Mutations in a minibinder designed against an RNA 2',3'-cyclic phosphodiesterase

The target is an RNA 2',3'-cyclic phosphodiesterase from Clostridiaceae.

Target sequence: MRIFITLKFDKSAREKLKTVQDIIKKNSERGRFKHIDNFHLTLKFLGEVEEETVELIYNDLLLELNEMKKFKLKIMGINAFGKEDIIRTIYLGVEGQKDMLYNLAAAVEKVAVKYGFKSERNYTPHVTIAQNVKLNKPFKILQEELCGFCIDNLIFDSVIIMKSEQIGNKRIYTPVKTIKLK

Starting binder sequence: MFTEEELEDILEDLIKFTKLVFGIPQDKQPTGDEAEQALGRFLFFNGLYTKENEKIFEEFIKERL

All structures and effects described here are computational predictions, and none has been confirmed by experiment.

In round 1, the binder mutation G40->A is computed to be neutral. This site in helix 2 only grazes target F45, with or without the added methyl group. Binder F22 gains contact with target E120, while binder Y49 leaves target F45 and binder E58 loses its salt bridge to target K118. The starting sequence remains the working design.

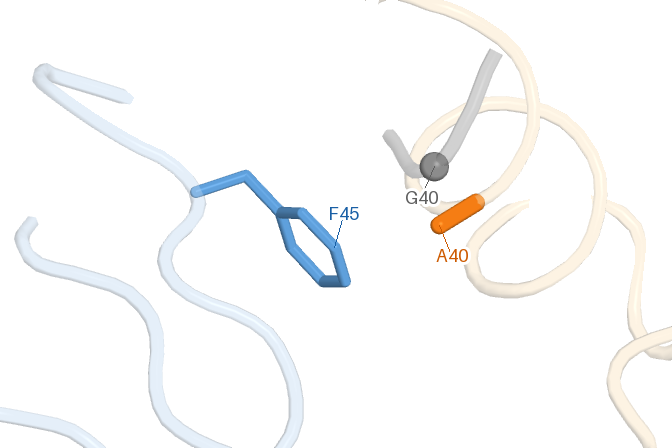
Binder G40->A beside target F45, with the old side chain in gray, the new one in orange and target residues in blue. Only one of the repeated predictions is pictured each time, with dashes for its possible hydrogen bonds; the discussion ignores those that don't recur across predictions.

Round 2 combines F45->R and N46->Y in helix 2 and is computed to be unfavorable. Binder F45 had rested against target F4, H40 and T42, its backbone hydrogen-bonded to target Q131, whereas binder N46 made only glancing contacts. The variant cannot be placed reliably. Replacing a well-seated ring with a charge is a plausible cause, but the mutations are not separated here, and both are dropped.

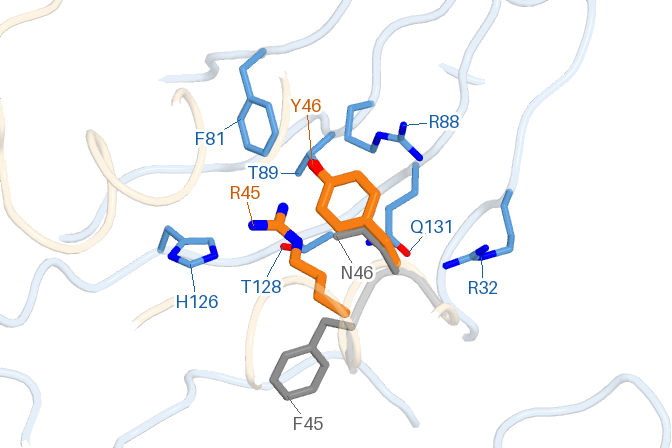
Binder F45->R and N46->Y, overlaid on the earlier pose, with target R32, F81, R88, T89, H126, T128 and Q131.

Round 3 makes L20->Y in helix 1, with a favorable computed effect. The leucine lay against target Y91 and H126, while the tyrosine lies against target T124. Binder V21 gives up its backbone hydrogen bonds to T124, and binder K16 its bond to target G82. New salt bridges join binder D9 to target R88 and binder D13 to target K83, so the gain may come from a resettling of helix 1 that better pairs its acids with these basic residues. Y20 enters the working design.

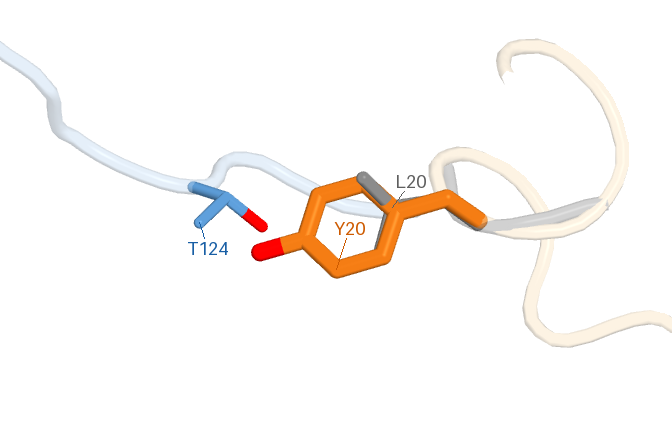
Binder L20->Y near target T124, with the old binder overlaid on the new pose.

The round 4 pair, V21->A in helix 1 and Q37->S in helix 2, is computed to be favorable. The backbone of binder V21 had bonded to target N122, and that of alanine bonds to both R121 and N122. A smaller side chain may let the two main chains approach more closely. Binder S37 touches target K118 as the glutamine did. Neither mutation can be credited alone, and both are carried forward.

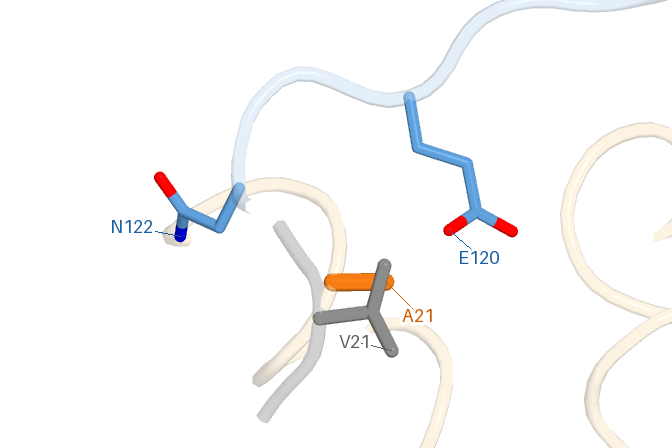
Binder V21->A with target E120 and N122.

For A38->F with G40->A, in round 5, the computed effect is strongly unfavorable. These helix 2 residues had only brushed target E120 and F45, respectively, and the variant has no dependable placement. Since G40->A was tolerated in the starting design, suspicion falls on the large ring at 38, which may lack room. The pair is discarded.

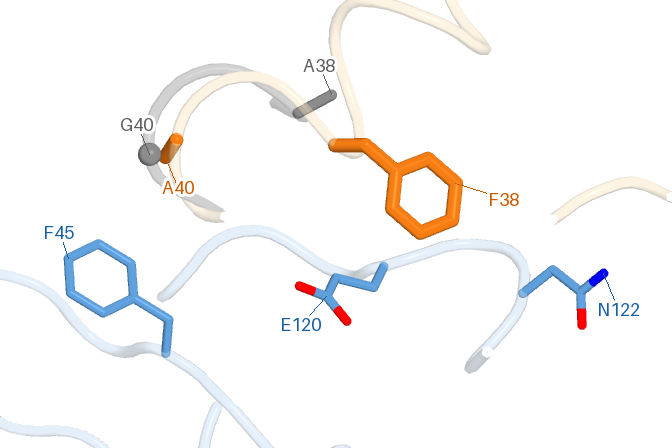
Binder A38->F and G40->A with target F45, E120 and N122.

Round 6 introduces Y20->I and E36->I, which together are computed to be strongly favorable. Binder I20 keeps the backbone hydrogen bond that tyrosine had by now formed with target N122, but loses its contact and hydrogen bond with T124. Position 36, in helix 2, hardly reaches target K118 before or after, and binder R41 gains contact with target F45. These modest changes do not explain so large a gain or show which mutation supplies it. Both join the working design.

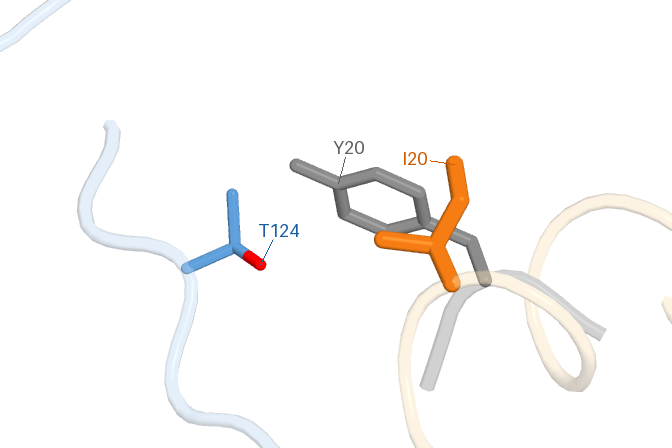
Binder Y20->I near target T124.

In round 7, F22->T is computed to be strongly unfavorable and is not kept. The binder's phenylalanine, in helix 1, lay against target E120 and R121, and with threonine no trustworthy pose emerges. A short polar side chain probably cannot replace the broad surface that the ring offers this target loop.

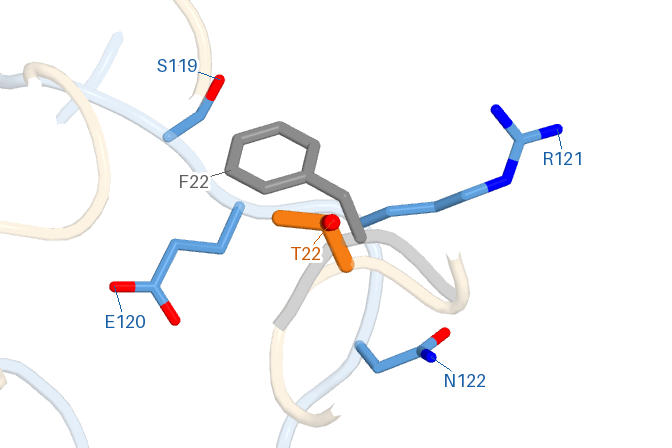
Binder F22->T, overlaid on the earlier pose, with target S119, E120, R121 and N122.

Round 8 joins A21->H to the loop mutation Y49->Q, for a strongly unfavorable computed result. Binder H21 still touches target E120, as alanine now does, and bonds to N122, but the backbone bond to R121 disappears. Binder Q49 stays against target F45 and hydrogen-bonds to R2 and R171, yet lacks the tyrosine's packing against R2. Binder F22 and R41 also lose contact with target E120 and F45, respectively. Either mutation could be responsible, and neither is retained.

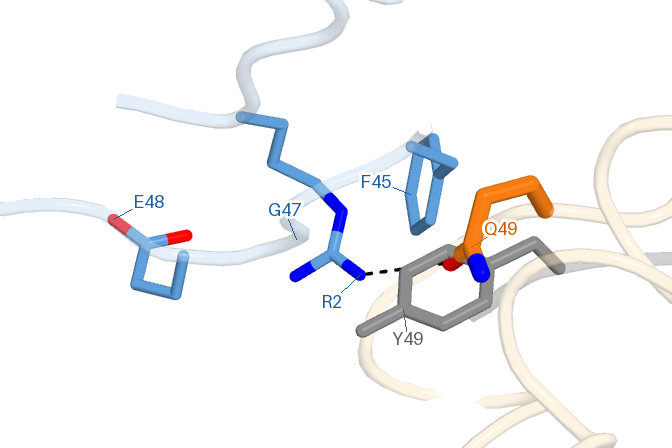
Binder Y49->Q with target R2, F45, G47 and E48.

F45->R alone, in round 9, is computed to be strongly unfavorable. In the working design, binder F45 now sits among target F81, T89, Y91 and H126, with backbone hydrogen bonds to T89 and Q131. The arginine variant yields no credible pose, which suggests that this largely aromatic site suits a nonpolar ring far better than a flexible, charged chain. The phenylalanine stays.

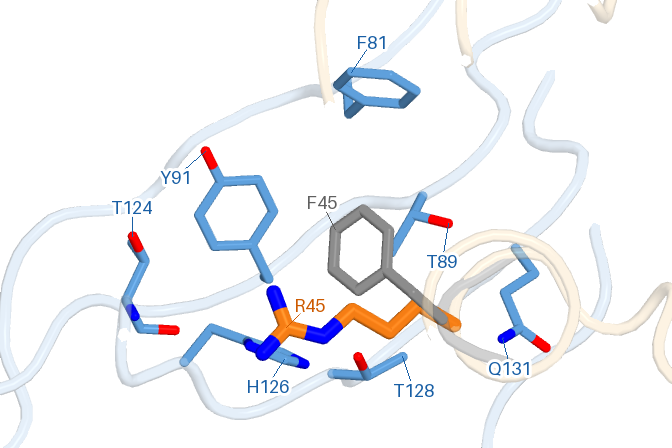
Binder F45->R, overlaid on the earlier pose, with target F81, T89, Y91, T124, H126, T128 and Q131.

Round 10 tests I20->S, which is computed to make no appreciable difference. Both binder residues hydrogen-bond to target N122 through the backbone, so the isoleucine side chain appears to contribute little directly. The working design keeps I20.

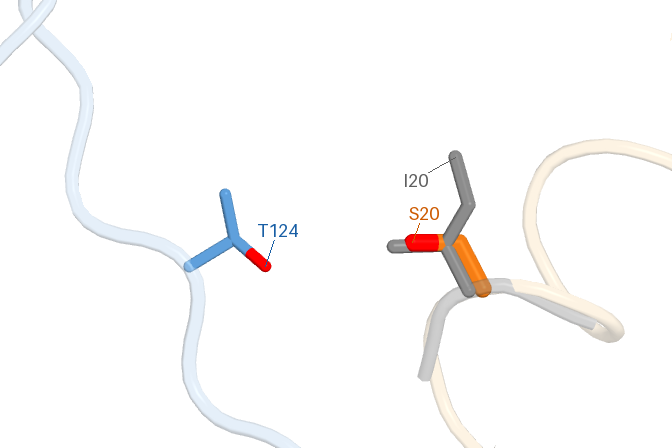
Binder I20->S near target T124.

The mutations of round 11, I10->L in helix 1 and A38->I in helix 2, are computed to be strongly unfavorable. Each turns a marginal contact into a fuller one, L10 with target R88 and I38 with target E120. However, binder A21 loses its contact with E120 and its backbone bond to R121, and binder R41 leaves target F45. As in round 5, bulk at 38 may displace more useful interactions, although L10 cannot be excluded. Both mutations are set aside.

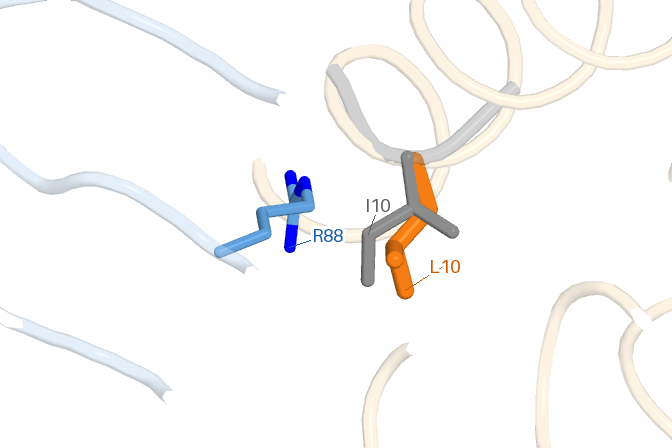
Binder I10->L with target R88.

In round 12, I20->Y with A21->H has a strongly unfavorable computed effect. The backbones of both binder residues now bond to target T124 instead of the R121 and N122 segment. Y20 touches target Y91 and T124, while H21 meets Y123 and hydrogen-bonds to E120. Farther along helix 1, the salt bridges from binder D9 to target R88 and from binder E12 to target K83 are lost. The larger side chains seem to shift the helix, and the working design is unchanged.

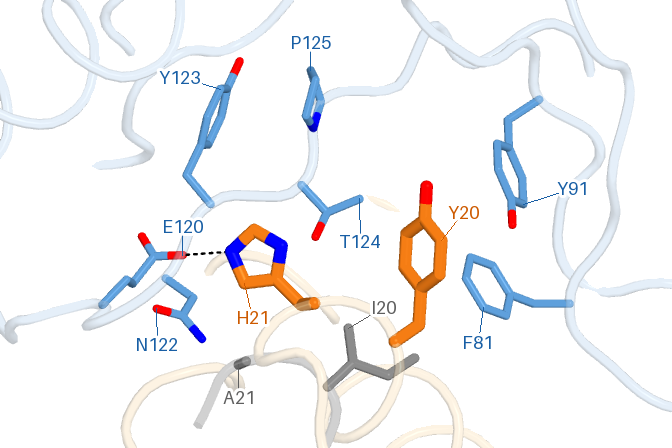
Binder A21->H and I20->Y with target F81, Y91, E120, N122, Y123, T124 and P125.

Round 13 pairs S37->K with G47->Y and is computed to be strongly unfavorable. Binder S37 had touched target K118, and binder G47, in the loop after helix 2, lay at the edge of target R32 and Q131. No reliable complex is predicted. Lysine could repel K118, or tyrosine could crowd a loop that depends on glycine's flexibility. The two cannot be distinguished, and neither is adopted.

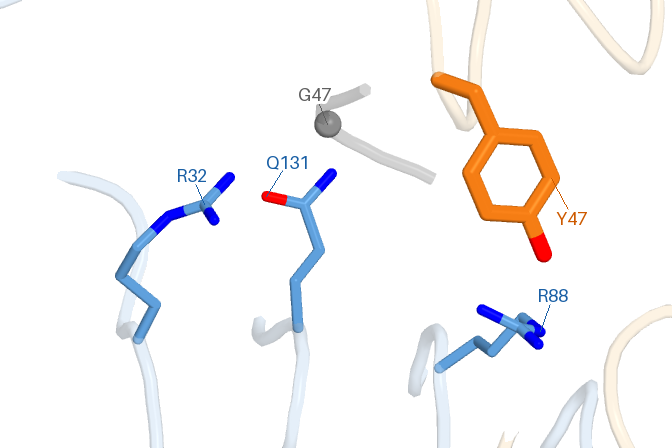
Binder G47->Y, overlaid on the earlier pose, with target R32, R88 and Q131.

A21->N, the only mutation in round 14, is computed to be strongly unfavorable. The binder's asparagine gains a hydrogen bond to target E120, but its backbone exchanges target R121 and N122 for T124. The new polar contact apparently does not compensate for the altered main-chain pairing, so alanine is retained.

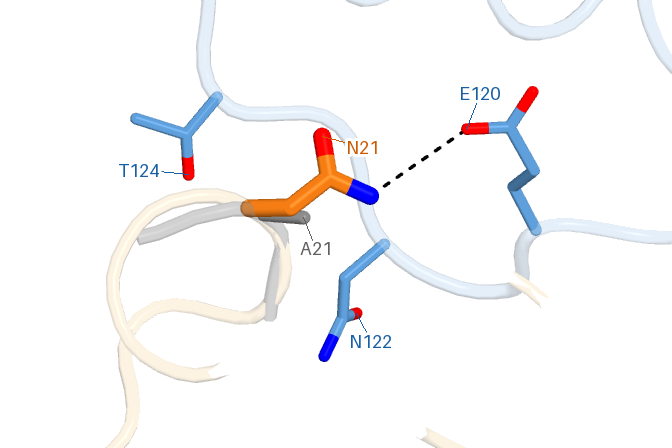
Binder A21->N with target E120, N122 and T124, the old binder overlaid on the new pose.

Round 15 makes A21->Y, and the computed outcome is strongly unfavorable. Where binder A21 fitted against target E120 and paired with the backbone of R121 and N122, tyrosine gives no convincing pose. This supports the inference that the site has little room, and the mutation is dropped.

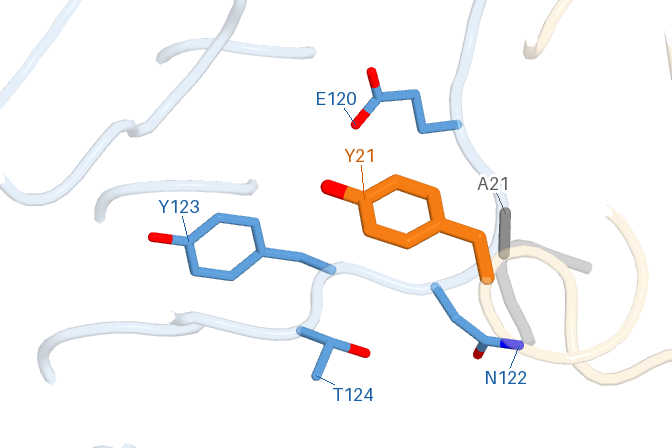
Binder A21->Y with target E120, N122, Y123 and T124.

In round 16, I20->Y and F42->V are together computed to be strongly unfavorable. Binder I20 had bonded to target N122, and binder F42, in helix 2, lay against target F81. The variant's position on the target is uncertain. Valine may remove a useful aromatic contact, but tyrosine also reverses a mutation from round 6, so the cause is unresolved. Neither is carried forward.

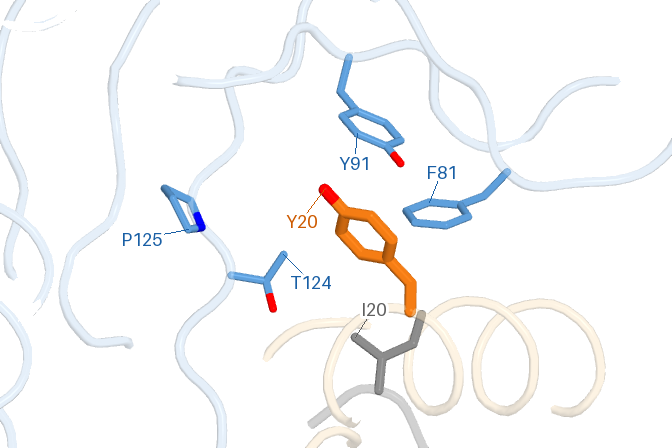
Binder I20->Y with target F81, Y91, T124 and P125.

Round 17 combines A21->L and S37->E, which are computed to be strongly unfavorable. Binder L21 keeps a backbone bond to target N122 but loses R121 and E120, and its neighbors I20 and F22 lose target N122 and E120, respectively. Binder E37 touches target K118 without forming a salt bridge. Crowding at 21 would fit the earlier variants, though E37 may contribute. Both are discarded.

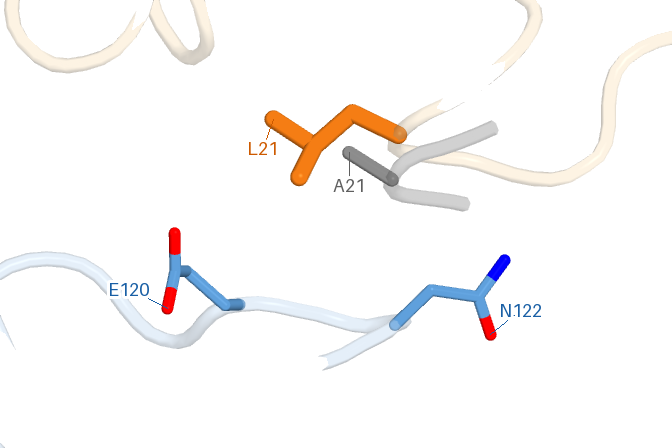
Binder A21->L with target E120 and N122.

The best design overall is the one from round 6. It differs from the start by L20->I, V21->A, E36->I and Q37->S, a combination computed to be strongly favorable, and its interface is predicted with confidence.

Final binder sequence: MFTEEELEDILEDLIKFTKIAFGIPQDKQPTGDEAISALGRFLFFNGLYTKENEKIFEEFIKERL

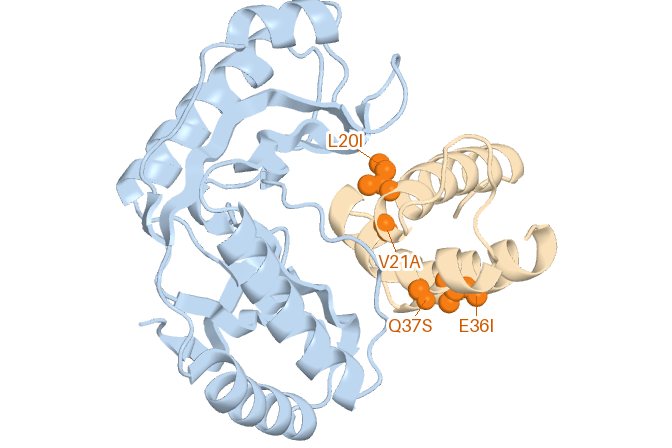
The final complex, with the target in pale blue, the binder in pale orange and side chains that differ from the start as orange spheres.

The predictions favor a binder with aromatic side chains at 45, among target F81, T89, Y91 and H126, and at 22, against target E120 and R121. Arginine at 45 or threonine at 22 is enough to unsettle the modeled complex. Alanine is preferred at 21, apparently because it allows backbone pairing with target R121 and N122, and every larger replacement for it is unfavorable, alone or in a pair. Position 20 accepts isoleucine or serine.

Other features of the favored interface are not tested in isolation. Binder D9, E12 and D13 supply negative charge to the basic patch of target K83 and R88, and binder R41 pairs with target E120. Binder F17 and F42 cover target F81, while binder F44 and Y49 lie against target F45. With less certainty, the predictions argue against bulk at 38, lysine or glutamate at 37, tyrosine at 47 and a return to tyrosine at 20. Added side-chain contacts are not favored when they cost the backbone pairing with the target loop.